The target is a transposon-transfer assisting family protein from Eubacteriales.

Target sequence: MMFTVEEMNLIRAMDHTCRRMAIFDIKTSIPNIEDHELKELCEKALKKISAMTDADFAAIDFAVYEEVEENE

Starting nanobody, numbered sequentially along the chain: EVQLLESGGGEVQPGGSLRLSCAASGFTFSIFQMHWYRQAPGKQREWVSTISGSGRTSYAESVKGRFTISRDNAKNTLYLQMSSLRAEDTAVYYCARRGLRGFARFVWGQGTLVTVKP

Predicted complex (target, then binder):
């Protein structure tokens, strides 16, 4: 299961220290989001993160997009 | 439109204290990690501190124990309390959030200058 670019950017913009932290922050945020598109993005990301193991999440290379941004 | 506006910079003696503020607008502030970065003249911008939407914090080794990041989600405001300031802390301080569009860079404020006079 792969994340879209938007899902990856959302996860990178939230606490992604580990799978459990990402789930907690996304899940607790959803009820307070008024922007329907952002809420839907959060729900999609949450579903994918919930379906994987802690080890699978830890293996995700979030730095791929950061290497592109090194040329600020 | 996402906007970040820093304030609270100024001139201070070594050992002094300052509190920086960052007013955020145009996005759901409470869900995002927020960051402070700084840039000294002639140097690359460096990470200072991060706070999650739920309040978990982390700090660069160079500032740990001297700086405290905090946020007030009801006021859409990020803070940095700086204590025991040193000459090497002189820099422009930037409030930042990760961008969401495309292959996103950070969204930055305009910065606020902190000068620690020797």
């Amino acid at each position: 299961m792969m994340f879209t670019v938007e899902e990856m950017n959302l996860i990178r913009a939230m606490d992604h220290t580990c799978r459990r932290m990402a789930i907690f922050d996304i899940k607790t945020s959803i009820p307070n989001i008024e922007d329907h598109e952002l809420k839907e993005l959060c729900e999609k990301a949450l579903k994918k993160i919930s379906a994987m193991t802690d080890a699978d999440f830890a293996a995700i290379d979030f730095a791929v997009y950061e290497e592109v941004e090194e040329n600020e | 439109e996402v906007q970040l506006l820093e304030s609270g910079g100024g001139e201070v003696q070594p050992g002094g204290s300052l509190r920086l503020s960052c007013a955020a607008s145009g996005f759901t502030f409470s869900i995002f990690q927020m960051h402070w970065y700084r840039q000294a003249p002639g140097k690359q911008r460096e990470w200072v501190s991060t706070i999650s939407g739920s309040g978990r914090t982390s700090y660069a080794e160079s500032v740990k124990g001297r700086f405290t990041i905090s946020r007030d989600n009801a006021k859409n405001t990020l803070y940095l309390q700086m204590s025991s300031l040193r000459a090497e802390d002189t820099a422009v301080y930037y409030c930042a959030r990760r961008g969401l569009r495309g292959f996103a860079r950070f969204v930055w404020g305009q910065g606020t200058l902190v000068t620690v006079k020797p």

All structures and binding effects here are computed predictions, not measurements.

## Round 1: Two polar residues in CDR3

Together, p.Phe103Asp and p.Arg105Asn are expected to improve binding, and the variant becomes the parent sequence. The binder's Phe103 lay against target Tyr65, while Asp103 has no lasting partner, nor does either residue at 105. As the nanobody shifts, its Phe32 gains contact with target Leu10 and its Gly102 loses a backbone hydrogen bond to target Asn9. The benefit may come from this repositioning.

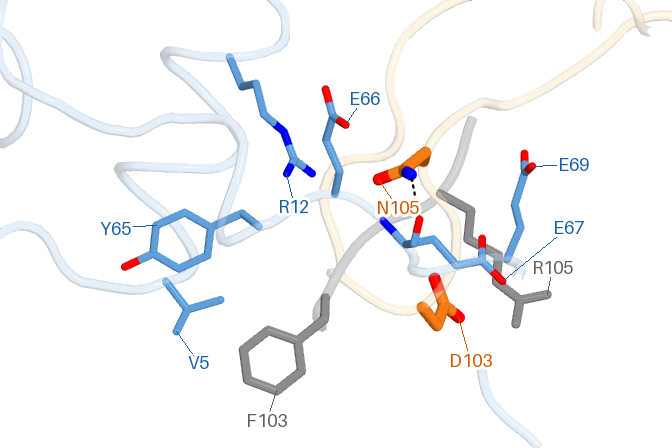
Substitutions p.Phe103Asp and p.Arg105Asn, with old side chains gray, new ones orange, and target residues including Arg12, Tyr65 and Glu66 blue. Throughout, dashed lines are the polar contacts of just the one model drawn; only those that persist from model to model count as bonds in the text.

## Round 2: An asparagine and two histidines

All told, the p.Phe32Asn, p.Gln33His and p.Ser52His variant is predicted to bind far more weakly, and the parent sequence stays. In the parent, binder Phe32 rests on target Leu10 and Ala13, binder Gln33 hydrogen-bonds to the backbone of target Ala13 and Met14, and binder Ser52 touches target Asp15. The variant cannot be placed reliably, perhaps because hydrophobic packing and hydrogen bonding are disturbed at once.

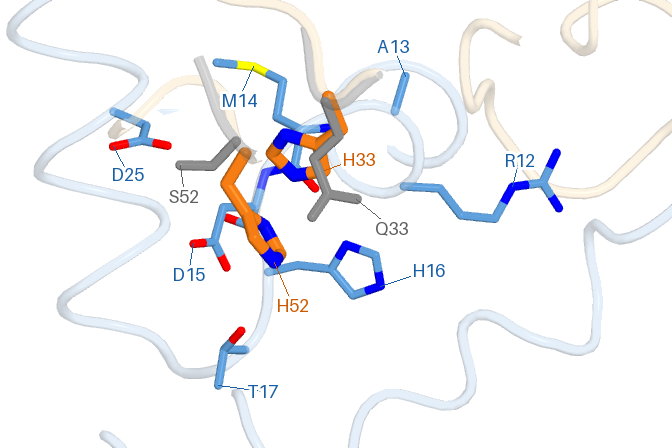
Substitutions p.Gln33His and p.Ser52His laid onto the parent's pose, near target Ala13, Met14 and Asp15.

## Round 3: Exchanging a ring and a charge

Here p.Phe32Arg with p.Arg98Tyr sharply lowers predicted binding, so neither is kept. Binder Arg98 lies against target Arg12 and Ala13, and replacing it removes a close pairing of positive charges. The other substitution, however, puts a charge where binder Phe32 met nonpolar side chains. That could be costly, though no dependable complex emerges to show it.

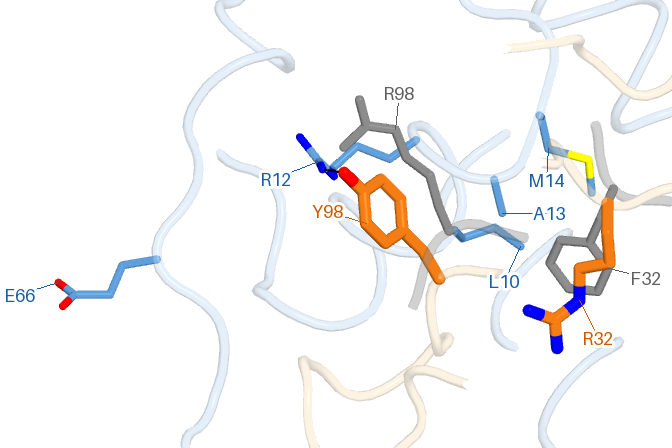
Substitutions p.Phe32Arg and p.Arg98Tyr, with target Leu10, Arg12 and Ala13.

## Round 4: Arginine at 52, tyrosine at 101

Our model estimates that p.Ser52Arg and p.Arg101Tyr boost binding, and both enter the parent sequence. Binder Arg101 only grazed target Asn9, whereas Tyr101 settles against target Glu37 and Leu41. An aromatic ring suits leucine and the nonpolar stem of glutamate, making this a plausible source of the gain. Binder position 52 touches target Asp15 either way.

The nanobody also moves. Its Phe32 trades target Leu10 for Leu38, and its Gln33 leaves target Asp15, packs against Ala13 and hydrogen-bonds to the Arg12 backbone. Binder Ser54 loses its hydrogen bond to target Asp25.

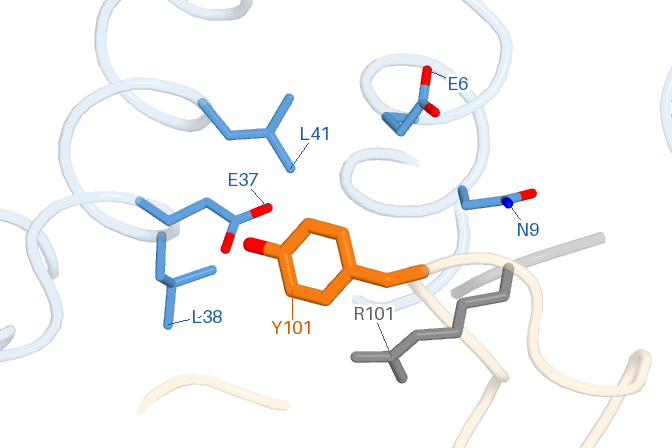
Substitution p.Arg101Tyr, with target Asn9, Glu37 and Leu41.

## Round 5: Close relatives in CDR2

Taken as a pair, p.Arg52Lys and p.Ser54Thr are predicted to make binding much less tight, and both are dropped. Binder Lys52 still touches target Asp15. Binder Thr54 hydrogen-bonds to that aspartate and meets target Asp25, which serine only brushed. The pose shifts and binder Gln33 loses its packing against target Met14, but the contacts do not readily explain so large a decline.

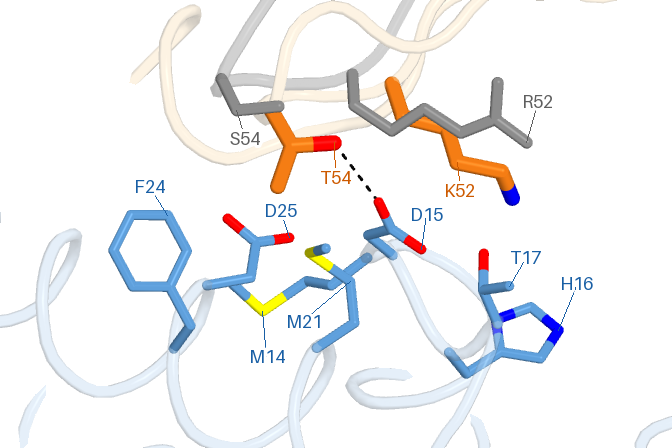
Substitutions p.Arg52Lys and p.Ser54Thr, with target Met14, Asp15 and Asp25.

## Round 6: Isoleucine at 33, glycine at 101

Combining p.Gln33Ile with p.Tyr101Gly is expected to weaken binding greatly, leaving the parent sequence unchanged. The variant has no trustworthy placement, but chemistry suggests two costs. Isoleucine cannot reproduce the side-chain hydrogen bond from binder Gln33 to the backbone of target Arg12, and glycine has no side chain to cover target Glu37 and Leu41.

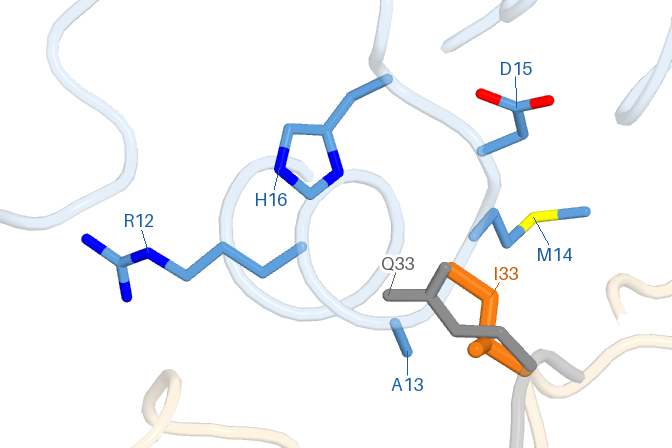
Substitution p.Gln33Ile, with target Arg12, Ala13 and Met14.

## Round 7: Replacing two aromatic rings

Overall, the p.Phe32Leu and p.Tyr101Lys variant is modelled as binding more weakly and is set aside. Binder Leu32 still meets target Ala13 but misses Leu38, and binder Leu100 loses its packing on target Asn9. Binder Lys101 finds no steady partner, even though tyrosine there touched the target's acidic Glu37. This patch seems to favor a broad ring over a flexible positive charge.

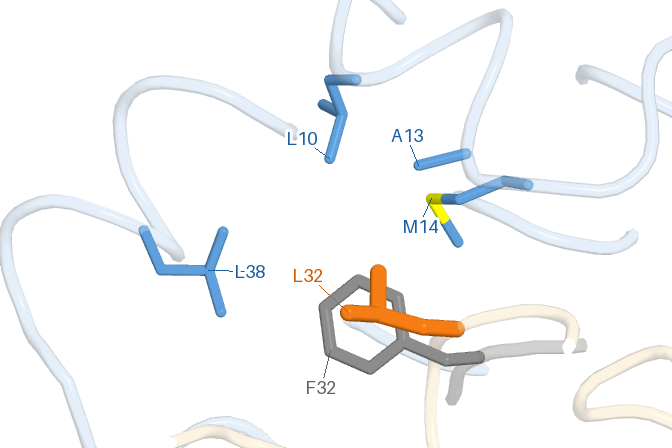
Substitution p.Phe32Leu, with target Leu10, Ala13 and Leu38.

## Round 8: Positions 52, 100 and 105

Here p.Arg52Ser, p.Leu100Thr and p.Asn105Arg raise predicted binding, and all three join the parent sequence. Locally, contact decreases. Binder Leu100 packed against target Asn9 and Leu10, with a backbone hydrogen bond to Asn9, while Thr100 only skims target Asn9 and Ala13. Binder Arg105 lacks the hydrogen bond to target Arg12 that Asn105 made in the parent. Binder Ser52 stays against target Asp15.

The gain may lie in the shifted pose, where target Asp25 regains a hydrogen bond from binder Ser54 and a salt bridge from binder Arg56. Binder Phe32 returns from target Leu38 to Leu10, while binder Gln33 gives up its bond to target Arg12 and its packing on Ala13.

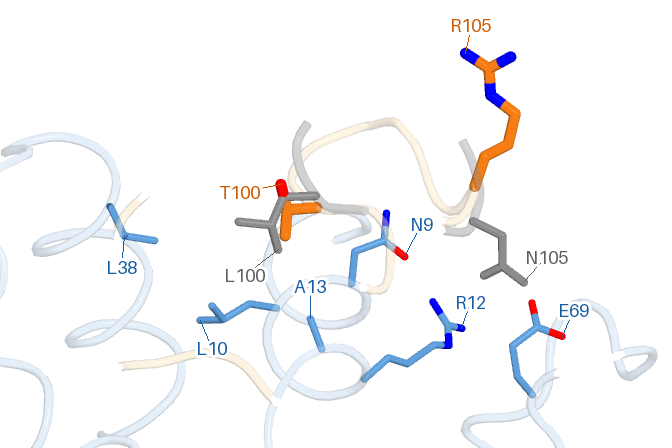
Substitutions p.Leu100Thr and p.Asn105Arg, with target Asn9, Leu10, Arg12 and Ala13.

## Round 9: Two tyrosines and a histidine

By our model's estimate, p.Phe32Tyr, p.Gly99Tyr and p.Thr100His greatly diminish binding, so none is carried forward. Tyrosine adds a hydroxyl to the binder ring facing nonpolar target Leu10 and Ala13. The other substitutions put rings where the binder's small Gly99 and Thr100 brush target Asn9 and Ala13. Crowding or a buried polar group could be responsible, but the structure is too uncertain to tell.

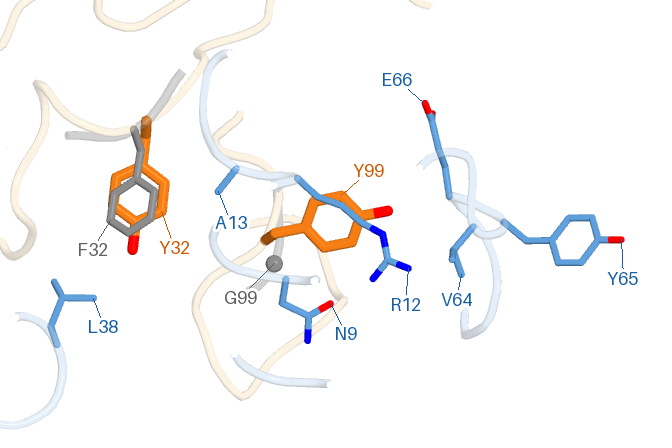
Substitutions p.Phe32Tyr and p.Gly99Tyr, with target Asn9, Ala13 and Leu38.

## Round 10: Isoleucine at 33, arginine at 101

The p.Gln33Ile and p.Tyr101Arg variant is computed to bind far less tightly than the parent sequence, which is retained. In the parent, binder Tyr101 touches target Glu6, Glu37 and Leu41 and makes a backbone hydrogen bond to Asn9. The variant finds no convincing pose. Earlier designs did dock with Arg101, which casts suspicion on losing binder Gln33, although the effects are not separated.

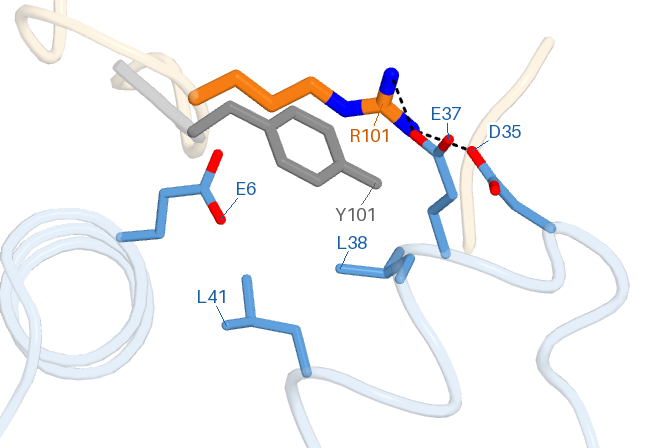
Substitution p.Tyr101Arg, with target Glu6, Glu37 and Leu41.

## Round 11: Tyrosine at 98, histidine at 101

Pairing p.Arg98Tyr with p.Tyr101His is expected to weaken binding severely, and the pair is discarded. In a shifted pose, binder Tyr98 keeps contact with target Arg12 and Ala13 and adds Val64, while binder Gly102 gains a backbone hydrogen bond to target Asn9. Binder His101, though, merely grazes Asn9. Losing the tyrosine's packing may outweigh both the new contacts and any relief from charge repulsion.

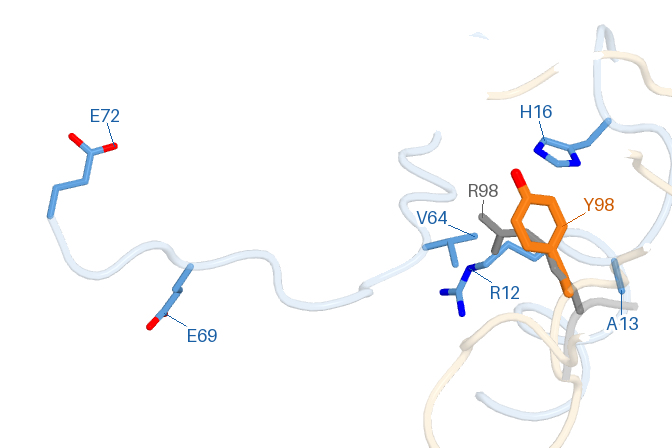
Substitution p.Arg98Tyr, with target Arg12, Ala13 and Val64.

## Round 12: Tyrosines at 54 and 99

All told, the p.Ser54Tyr and p.Gly99Tyr variant is predicted to bind much more weakly and is not kept. Binder Tyr54 touches target Asp15, Phe24 and Asp25, but hydrogen-bonds to Asp15 where serine bonded to Asp25. Binder Tyr99 makes only glancing contact, as glycine did. The nanobody moves, separating its Phe32 from target Leu10 and breaking its Arg56 salt bridge to target Asp25. The polar bonds to Asp25 may be worth more than the added surface.

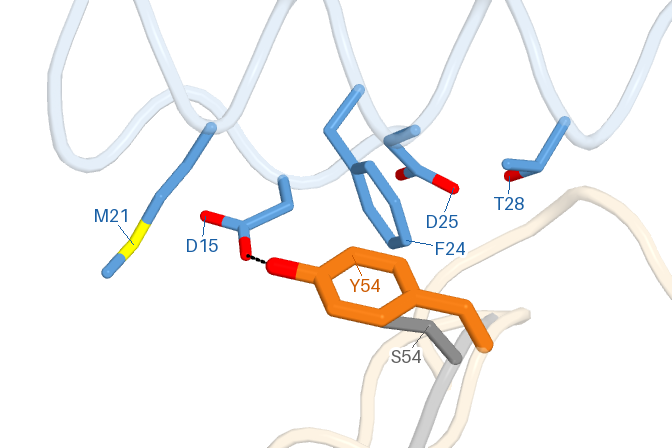
Substitution p.Ser54Tyr, with target Asp15, Phe24 and Asp25.

## Round 13: Replacing two glycines

Here p.Gly53Met and p.Gly99Tyr steeply lower computed binding, and the parent sequence stands. Binder Gly53 lightly touches target Asp25, as binder Gly99 does target Asn9 and Ala13. Glycine fits tight spaces and allows unusual backbone angles, so larger residues may distort these loops. Without a reliable complex, that remains an inference.

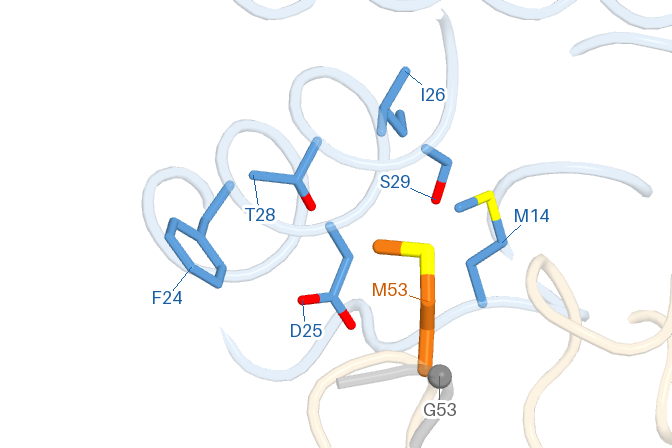
Substitution p.Gly53Met laid onto the parent's pose, near target Phe24, Asp25 and Ser29.

## Round 14: Rings at 31 and 54

Our model estimates that p.Ile31Tyr with p.Ser54His diminishes binding by a wide margin, so both are dropped. Binder Ile31 normally nestles among target Ser29, Ile33 and Leu38, a largely hydrophobic patch for which tyrosine may be too long. Histidine might also disrupt the hydrogen bond from binder position 54 to target Asp25. The variant's placement is too doubtful to distinguish these explanations.

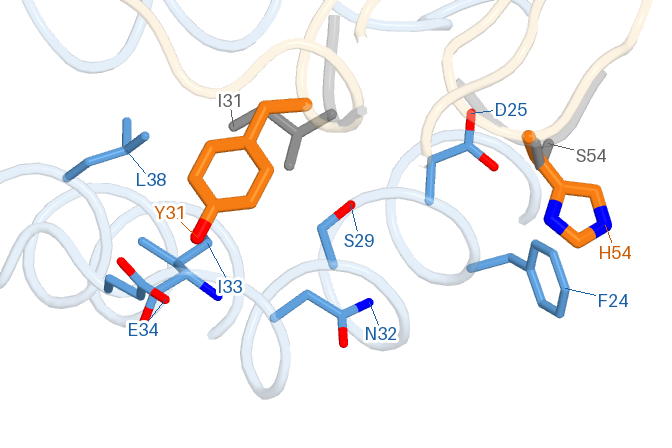
Substitutions p.Ile31Tyr and p.Ser54His laid onto the parent's pose, near target Asp25, Ser29, Ile33 and Leu38.

## Round 15: One substitution in each CDR

Together, p.Gln33Ile, p.Arg56His and p.Asp103Gly are expected to weaken binding greatly, and none is retained. Binder Arg56 forms salt bridges with target Asp15 and Asp25 and leans on Met21, a role that shorter, mostly neutral histidine is unlikely to fill. Binder Asp103 only brushes target Asn9. As with the other variants carrying isoleucine at 33, no credible pose emerges.

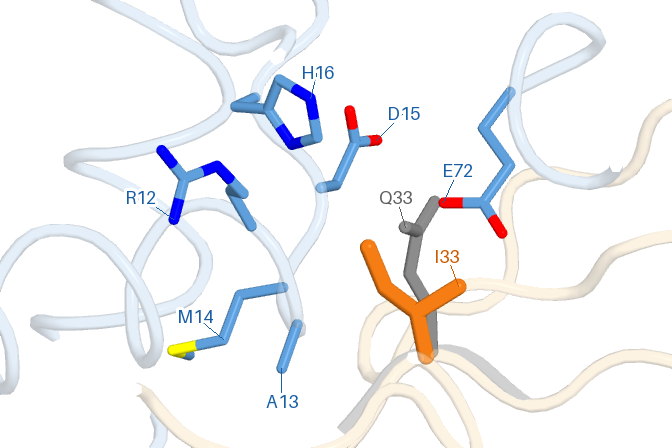
Substitution p.Gln33Ile laid onto the parent's pose, near target Ala13, Met14 and Asp15.

## Round 16: Tyrosine at 52, valine at 101

In combination, p.Ser52Tyr and p.Tyr101Val are expected to leave binding far weaker, so the parent sequence remains. Tyrosine adds bulk beside target Asp15, while valine is probably too short to span target Glu6, Glu37 and Leu41. The bound arrangement is unresolved. Since binder position 52 accommodated arginine earlier, size alone is an incomplete explanation there.

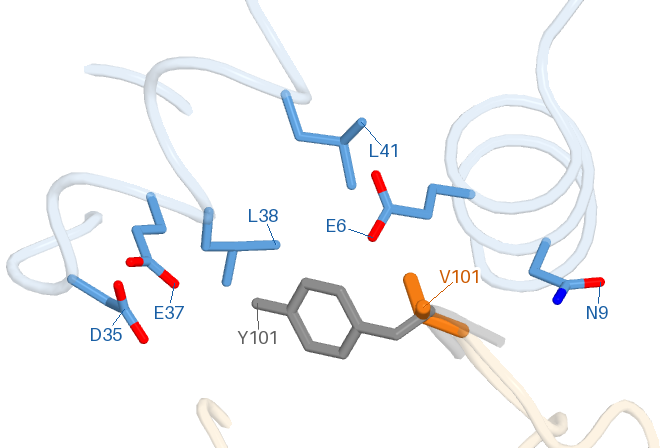
Substitution p.Tyr101Val, with target Glu6, Glu37 and Leu41.

## Round 17: Tyrosines at 53 and 98

Overall, the p.Gly53Tyr and p.Arg98Tyr variant is predicted to bind far more weakly and is set aside. One ring replaces the binder glycine beside target Asp25, and the other replaces the arginine against target Arg12 and Ala13. The variant cannot be positioned with confidence. Binder Tyr98 still allowed a pose in round 11, so crowding at 53 may contribute.

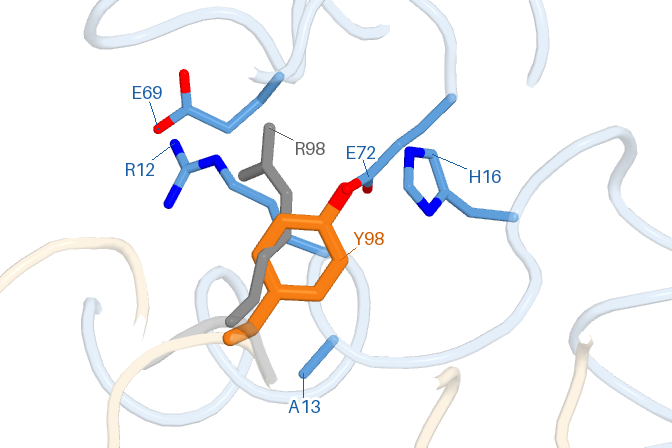
Substitution p.Arg98Tyr laid onto the parent's pose, near target Arg12, Ala13 and His16.

## The resulting design

The best design is the parent sequence from round 8: EVQLLESGGGEVQPGGSLRLSCAASGFTFSIFQMHWYRQAPGKQREWVSTISGSGRTSYAESVKGRFTISRDNAKNTLYLQMSSLRAEDTAVYYCARRGTYGDARFVWGQGTLVTVKP

It differs from the start by p.Leu100Thr, p.Arg101Tyr and p.Phe103Asp, as positions 52 and 105 have returned to their starting residues. It is predicted to bind far better than the start, with a confidently modelled interface.

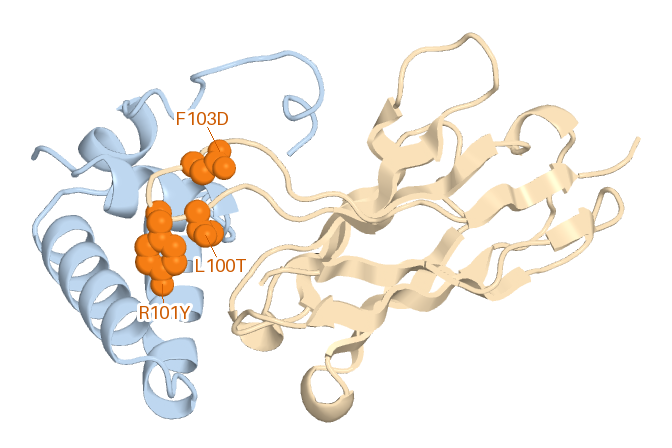
The whole final complex, with the target pale blue, the binder pale orange, and side chains that differ from the start as orange spheres.

## What this target wants from a binder

In CDR1, the predictions favor hydrophobic side chains next to a hydrogen-bonding one. Binder Ile31 fits target Ser29, Ile33 and Leu38, binder Phe32 covers target Leu10 and Ala13, and binder Gln33 bonds to the backbone of target Ala13 and Met14.

In CDR2, they favor small residues at 52 to 54 and a long positive side chain at 56. Binder Ser54 can then hydrogen-bond to target Asp25 while binder Arg56 bridges target Asp15 and Asp25.

In CDR3, they favor Tyr101, lying across target Glu6, Glu37 and Leu41 with a backbone hydrogen bond to Asn9. Binder Arg98 is tolerated beside target Arg12 despite their like charges, and every variant with tyrosine there fares much worse.

The predictions argue against replacing the binder's Phe32, Gln33 or Tyr101, or adding bulk at its positions 53, 54 and 99. Because every round combines substitutions, these preferences rest on patterns across variants, and no single residue's contribution is isolated.